# Designing a nanobody against an actinomycete anti-sigma factor

The target is an anti-sigma factor from Actinomycetes: MRIDQCRDVVELATAYLEDALPPEEARAVEAHLAGCPGCTTYVDQMRRTVRELGSLEDDPLPAEVRTALLEALRDRRRTT

The starting nanobody, numbered sequentially along its chain, is: QVQLVESGGGLVQAGGSLRLSCAASGRTSSIKVMGWFRQAPGKEREFVAAIGWRTGATYYADSVKGRFTISRDNAKNTVYLQMNSLKPEDTAVYYCAAQDLAGLVGSEEYYDYWGQGTQVTVSS

Folding the sequences together gives this model.
């Protein structure tokens, strides 16, 4: 699989952050992020938001909640 | 919190092999990526290899491709670095590191936990 466009990263960011992508897709996202500061900034903002919300508790956010938050951030990006 | 402990370092002749281990303990269920960095005297710490904990995706620095192999044993919460065809320039302190959420494997800023390091010395 090739990652040619930033919108492909938006679709895959949640699974990438959770280490849930098949190896070839994970490497493709990794390669794209290394060459694209904009996508790296976007994924970093998602990561930071999840960590900040999780820090309100002593435990990490439940996986379902974390996934829902990452998807909501992705959807917001798509509509703006 | 997560603790990482490296082992397996030592002195080896050029062309030889070593296997490093890194055992994780604590809240290890949150780990997404484990990796290895190394720091030679007078140099900045550099990325060596990483592996995705759930999927097994592997990543290598160009300088070690074909010579080093990273692997994992999820049941033991341990990652391994098999180092073959060692060269004097591989001499360094090797650090194990882990990411809670996946990020760029080559950038230290994305690693949340670090081990104490293990010395590898390759003699000519």
């Amino acid at each position: 699989m090739r990652i040619d466009q930033c919108r492909d990263v938006v679709e895959l960011a949640t699974a990438y952050l959770e280490d849930a992508l098949p190896p070839e897709e994970a490497r493709a996202v990794e390669a794209h992020l290394a060459g694209c500061p904009g996508c790296t900034t976007y994924v970093d903002q998602m990561r930071r938001t999840v960590r900040e919300l999780g820090s309100l508790e002593d435990d990490p956010l439940p996986a379902e909640v974390r996934t829902a938050l990452l998807e909501a951030l992705r959807d917001r990006r798509r509509t703006t | 919190q997560v603790q990482l402990v490296e082992s397996g370092g030592g002195l080896v002749q050029a062309g030889g092999s070593l296997r490093l281990s890194c055992a994780a303990s604590g809240r290890t269920s949150s780990i997404k990526v484990m990796g290895w960095f190394r720091q030679a005297p007078g140099k900045e710490r550099e990325f060596v290899a990483a592996i995705g904990w759930r999927t097994g995706a592997t990543y290598y620095a160009d300088s070690v491709k074909g010579r080093f192999t990273i692997s994992r044993d999820n049941a033991k919460n341990t990652v391994y670095l098999q180092m073959n065809s060692l060269k004097p320039e591989d001499t360094a302190v090797y650090y194990c590191a882990a990411q809670d959420l996946a990020g760029l494997v080559g950038s230290e800023e994305y690693y949340d936990y670090w081990g104490q390091g293990t010395q590898v010395t390759v003699s000519s």

All structures and binding effects here are computed, not measured.

Trial 1. The T58L/G103Y variant is predicted to bind better than the starting nanobody. In CDR3, G103 offered only a backbone hydrogen bond to the target's Y16. The tyrosine lies against target L17, V43, D44 and R47 and hydrogen-bonds to the backbone of T40, while in CDR2 the backbone of L58 bonds to target R27. Covering that helical surface with a ring plausibly outweighs the hydrogen bonds lost at binder A102 and Y110, though neither replacement is tested alone. This becomes the working design.

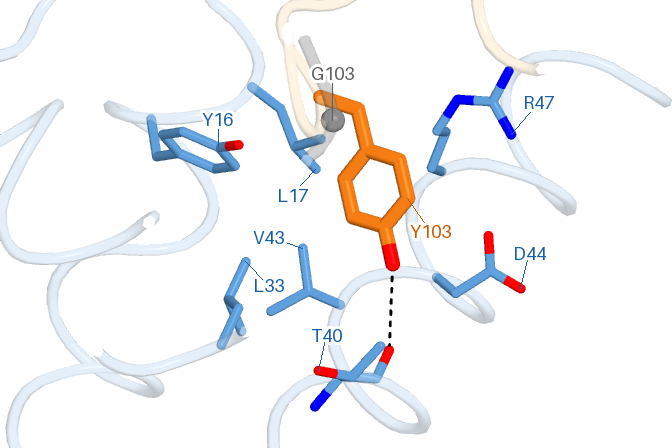
G103Y beside target L17, T40, V43, D44 and R47, with the old side chain gray, the new one orange and target residues blue. Throughout, dashed lines are the polar contacts of just the one model drawn; the text follows the consensus of the predictions, so the two can differ.

Trial 2. Introduced into the working design, G52R/T55H/A57I/Y103G lowers the predicted affinity. In CDR2, R52 gains a salt bridge to target E30, and I57 keeps the alanine's contact with P23. But H55 gives up the threonine's hydrogen bonds to target D19 and shifts toward L21 and P23, and glycine at 103 vacates the surface the tyrosine covered. Those losses probably outweigh the new charge pair, and the replacements are dropped.

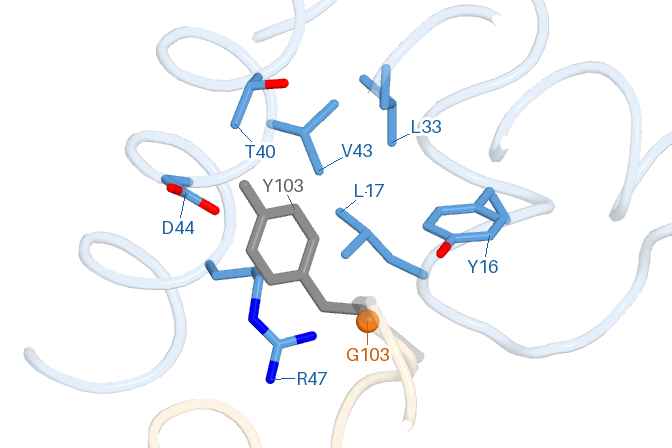
Y103G with target Y16, L17, V43, D44 and R47.

Trial 3. The computed effect of L58Y/Y59S/A102V/Y103N on binding is a large reduction. The model cannot place this variant reliably, so I can reason only from the old contacts. Y59 rested on target R27, A102 was bonded backbone to backbone with L17, and Y103 covered V43 and its neighbors. Losing both rings or crowding L17 with a branched valine could each be costly. The working design stays.

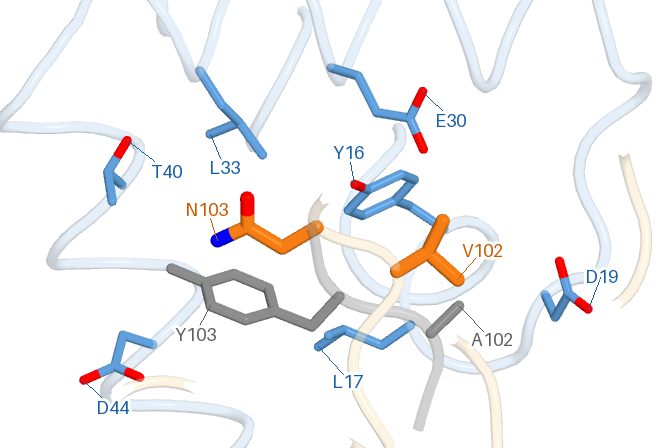
Y103N and A102V near target L17, D19, T40 and D44.

Trial 4. Where K32Y is made in CDR1, predicted affinity is essentially preserved. The lysine formed a salt bridge with target E18 and touched D19, but also sat near the positive R66. Tyrosine keeps only the packing against E18, while binder D100 picks up salt bridges to target R51 and R66. These changes may roughly cancel, and K32 is retained.

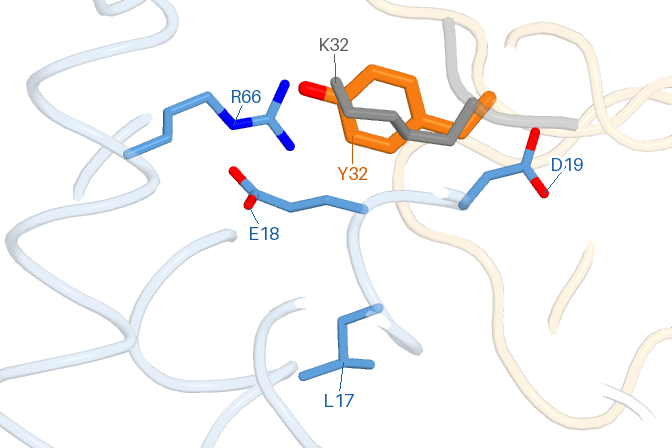
K32Y with target E18, D19 and R66.

Trial 5. Modeling suggests that with K32R the binder gains affinity. Arginine keeps the lysine's salt bridge to target E18 and adds a hydrogen bond to that residue's backbone, and binder R54 now pairs with E18 too. The broad guanidinium group offers more hydrogen-bond donors than an amine, which likely suits this acidic spot even with target R66 nearby. R32 joins the working design.

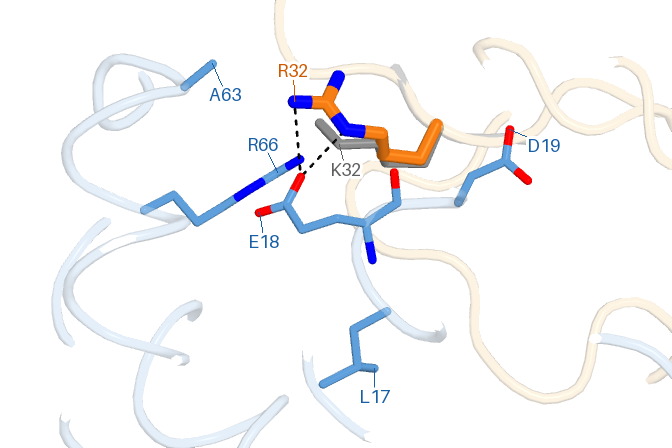
K32R with target E18, D19 and R66.

Trial 6. Relative to the working design, Y59I/L104N/Y110W/D112E greatly weakens the modeled association. No dependable binding geometry emerges. Previously, Y59 leaned on target R27, L104 on L33 and Y110 on R47, while D112 paired with R51. A polar asparagine seems a poor partner for L33, but the loss cannot be assigned to one replacement. None is kept.

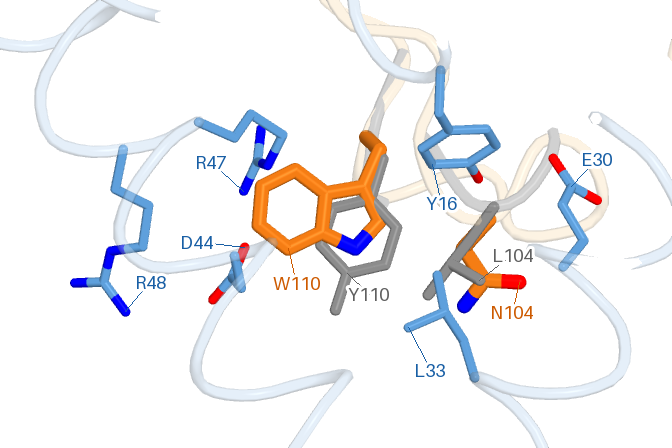
Y110W and L104N near target E30, L33 and R47, with the variant laid onto the earlier design's pose.

Trial 7. Against the target, G52L/R54S/T55S/Y103L is predicted to perform far worse than the working design. R54 and T55 had held the target's E18 and the loop at D19 and A20; neither serine makes a lasting contact, nor does L52. L103 still meets target V43, D44 and R47 but loses L17 and the bond to T40. Release of the loop by CDR2 is a likely cause, and the variant is set aside.

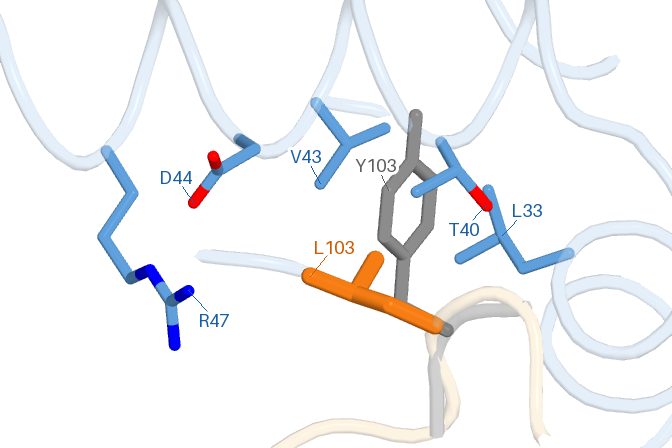
Y103L with target V43, D44 and R47, with the old binder laid onto the new pose.

Trial 8. Introduced alone, Y59I gives a lower predicted affinity. The tyrosine lay against target R27, whereas the shorter isoleucine finds no consistent partner here. CDR3 also loosens, with L104 leaving target L33 and V105 losing its backbone bond to E30. In this setting the ring seems to help seat the binder along that helix, so Y59 stays.

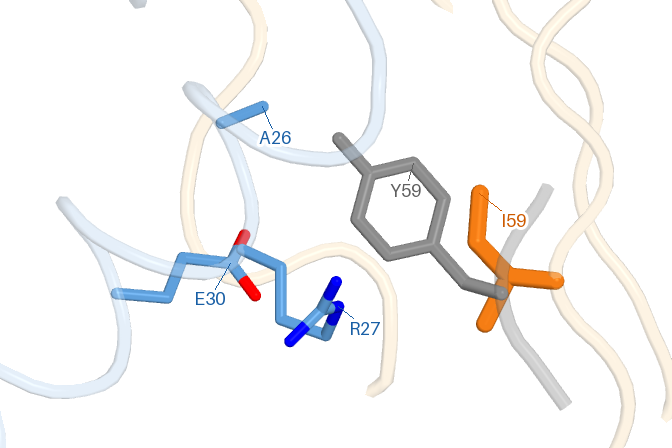
Y59I with target A26, R27 and E30.

Trial 9. The effect of G52F on modeled binding is a large reduction. Glycine only grazed target D19; phenylalanine packs against D19 and A26, while binder R54 loses its salt bridge to E18. The ring may be hard to accommodate among its present neighbors, but the contacts do not explain so large a drop. The working design is unchanged.

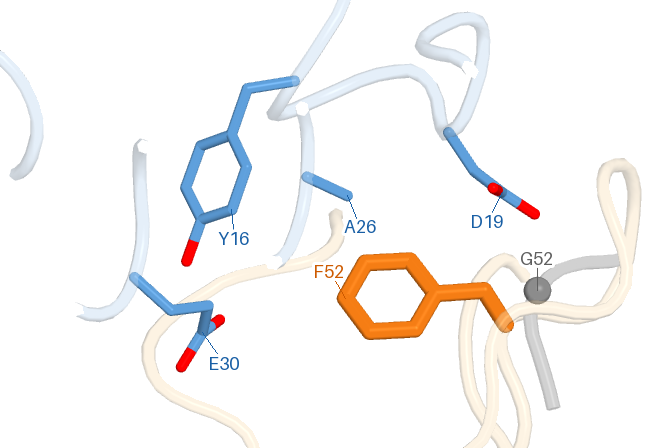
G52F with target Y16, D19, A26 and E30.

Trial 10. Where G52F/R54W is made, predicted affinity falls far below that of the working design. The model settles on no trustworthy complex. Tryptophan cannot reproduce the arginine's salt bridge to target E18, but G52F was already costly alone, so its own share is unclear. The pair is not adopted.

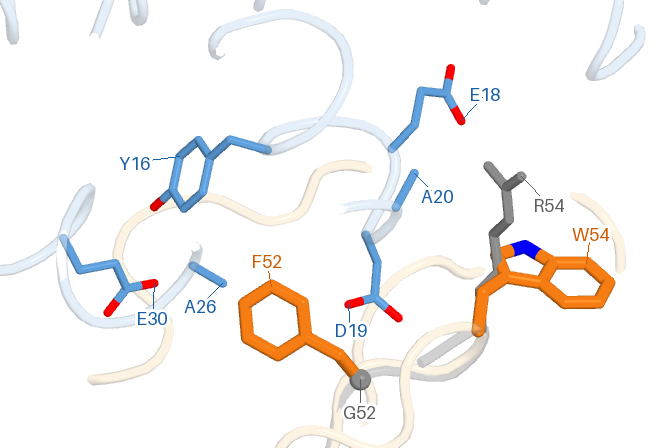
R54W and G52F near target E18, D19 and A26, with the variant laid onto the earlier design's pose.

Trial 11. Modeling suggests that with R27N/L101E/V105Y/Y110Q the binder loses much of its affinity. Its placement is too uncertain to show new contacts. The binder's R27 had paired with target D59, V105 had met E30, and Y110 had rested on R47. L101 lay against target L17 and the arginines R47 and R66; glutamate might seem to suit those charges, but partly burying a carboxylate beside a leucine could be expensive. All four are discarded.

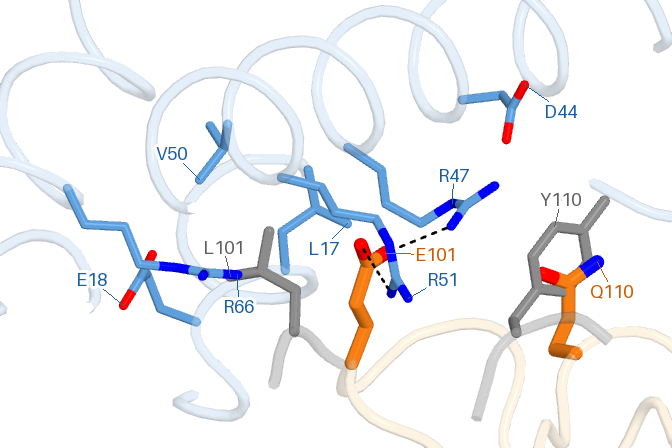
L101E and Y110Q near target L17, R47, V50 and R66.

Trial 12. Relative to the working design, L104F/V105P leaves the predicted association about the same. F104 keeps the leucine's contact with target L33 and its backbone bond to Y16, and now packs against E30. Both positions lose their backbone bonds to E30, which proline, lacking an amide hydrogen, cannot donate. Extra packing may compensate, but with no clear gain L104 and V105 remain.

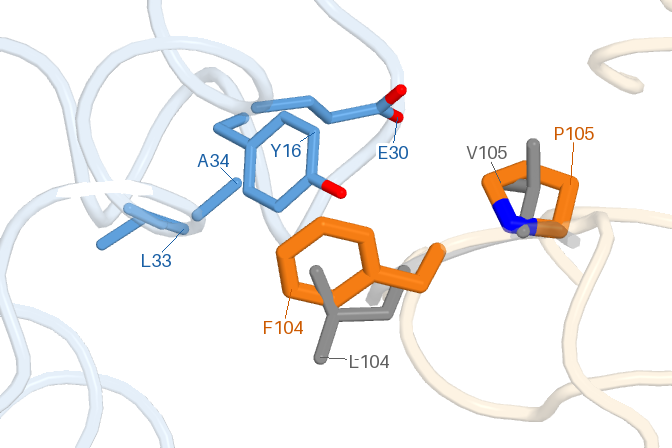
L104F and V105P with target Y16, E30 and L33.

Trial 13. The T55N variant is predicted to perform on par with the working design. Like threonine, asparagine hydrogen-bonds to target D19 through both backbone and side chain, and it trades packing against A20 for a bond to the backbone of L21. Either compact polar group seems able to hold this loop. T55 is retained.

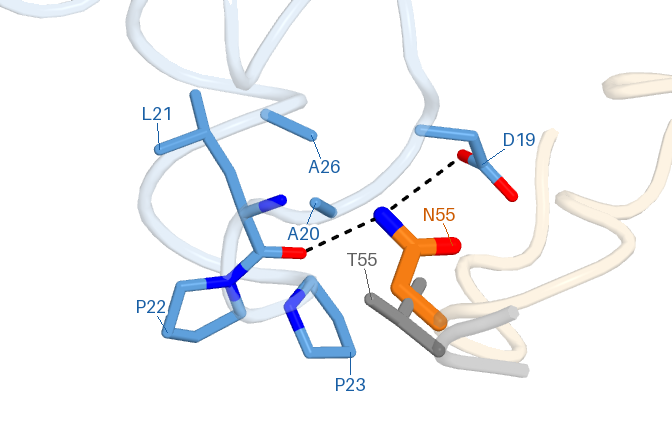
T55N with target D19, A20 and L21.

Trial 14. Introduced together, G52F/R54W/Y59I/Y103F improves the predicted affinity. F52 now reaches target Y16 as well as D19 and A26. W54 gives up the arginine's bonds to E18 but keeps hold of D19, and I59 meets both R27 and E30. F103 loses L17 and the hydrogen bond to T40, and instead packs against L33 and T40 along with V43, D44 and R47.

Notice that G52F, G52F/R54W and Y59I each lowered predicted binding earlier. My inference is that these residues depend on one another: a smaller side chain at 59 may make room for F52, or losing the hydroxyl at 103 may let the binder settle differently. Y103F is never tested alone, so the credit belongs to the set, which becomes the working design.

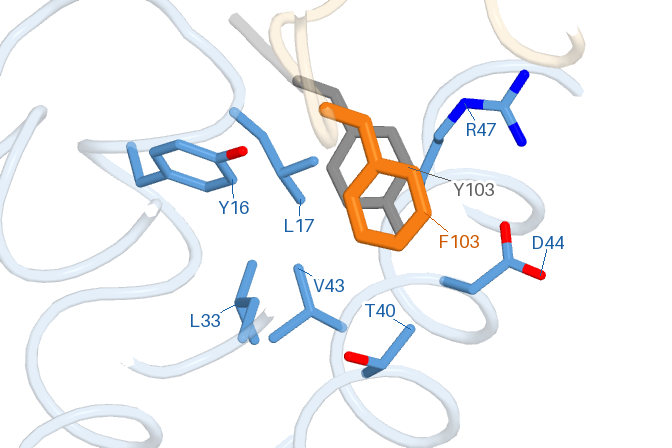
Y103F with target L33, T40, V43, D44 and R47.

Trial 15. Judged against the working design, the computed effect of A102T/L104W is a large reduction in binding. No credible docking results. A102 had sat tight against target L17, and L104 had touched L33 while its backbone bonded to Y16 and E30. A branched threonine or a bulky indole could push this stretch of CDR3 out of register. Neither is kept.

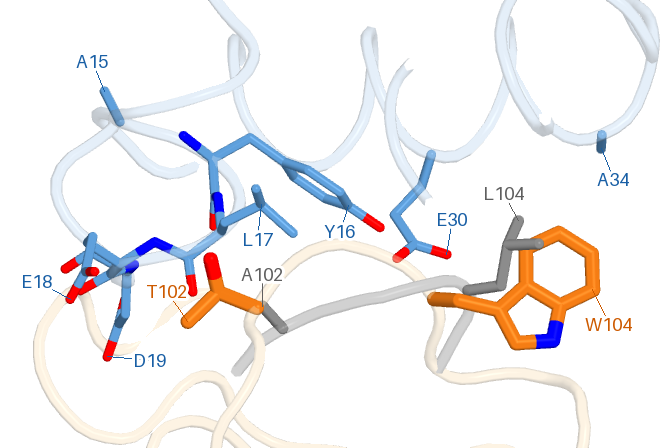
L104W and A102T near target Y16, L17 and E30, with the variant laid onto the earlier design's pose.

Trial 16. Where R32K/A57I/G106H/D112Y is made, predicted affinity drops steeply. The modeled complex is too uncertain to interpret. Lysine reverses the earlier gain at target E18, tyrosine cannot form D112's salt bridge to R51, and isoleucine adds bulk beside P23. G106 had no lasting target contact, although a glycine may matter to the shape of CDR3. The working design stands.

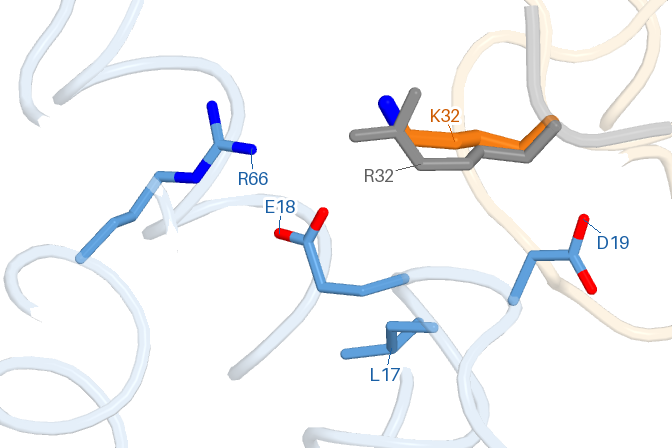
R32K near target E18, D19 and R66, with the variant laid onto the earlier design's pose.

Trial 17. Modeling suggests that with W54S/T55H/A57V/L58T the binder loses affinity. S54 preserves the tryptophan's contacts with target D19, V57 extends from P23 to R27, and T58 gains a backbone bond to R27. However, H55 abandons D19, as it did in trial 2, while F52 loses target A26 and I59 loses R27. A looser fit of CDR2 is the likely cost, and these replacements are dropped.

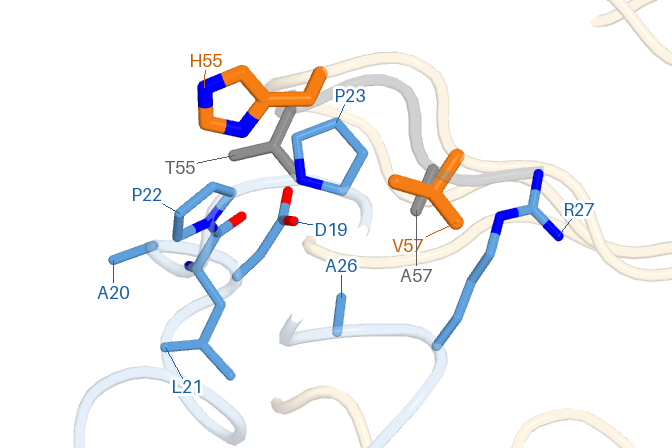
T55H and A57V with target D19, L21, P23 and R27.

The best design overall comes from trial 14 and carries K32R/G52F/R54W/T58L/Y59I/G103F relative to the start. It is predicted to bind far better than the starting nanobody, with a confidently modeled interface.

Its sequence is: QVQLVESGGGLVQAGGSLRLSCAASGRTSSIRVMGWFRQAPGKEREFVAAIFWWTGALIYADSVKGRFTISRDNAKNTVYLQMNSLKPEDTAVYYCAAQDLAFLVGSEEYYDYWGQGTQVTVSS

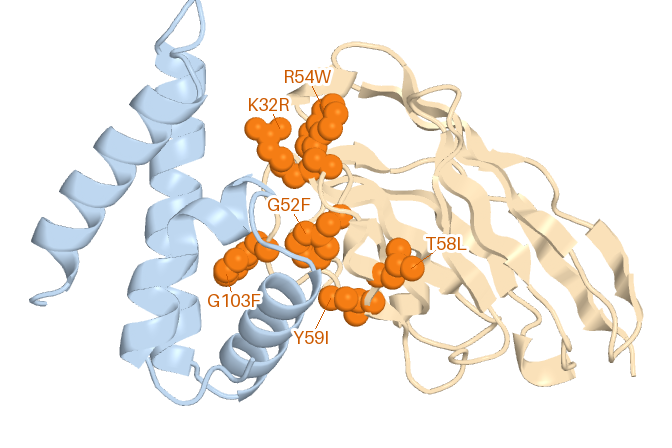
The final complex, with the target pale blue, the binder pale orange and side chains that differ from the start as orange spheres.

For this target, the predictions favor a binder that holds the E18 to L21 segment with CDR1 and CDR2 while CDR3 covers the neighboring helices. Arginine is preferred at binder position 32, facing target E18. The backbone of binder residues 53 to 55 bonds to D19, with threonine or asparagine suiting 55. Position 103 favors an aromatic ring over target V43, D44 and R47, flanked by a small A102 at L17 and a leucine at 104 against L33, where phenylalanine is tolerated alongside P105. Binder L101, Y110 and D112 complete the contact with target R47, V50 and R51.

The predictions argue against G52F or Y59I alone; F52, W54 and I59 are favored only as a set with F103. Variants with histidine at 55, a nonaromatic replacement at 103, a branched residue at 102 or a change to D112 all fare worse in the model, though always in company with other replacements, so those cautions are less certain.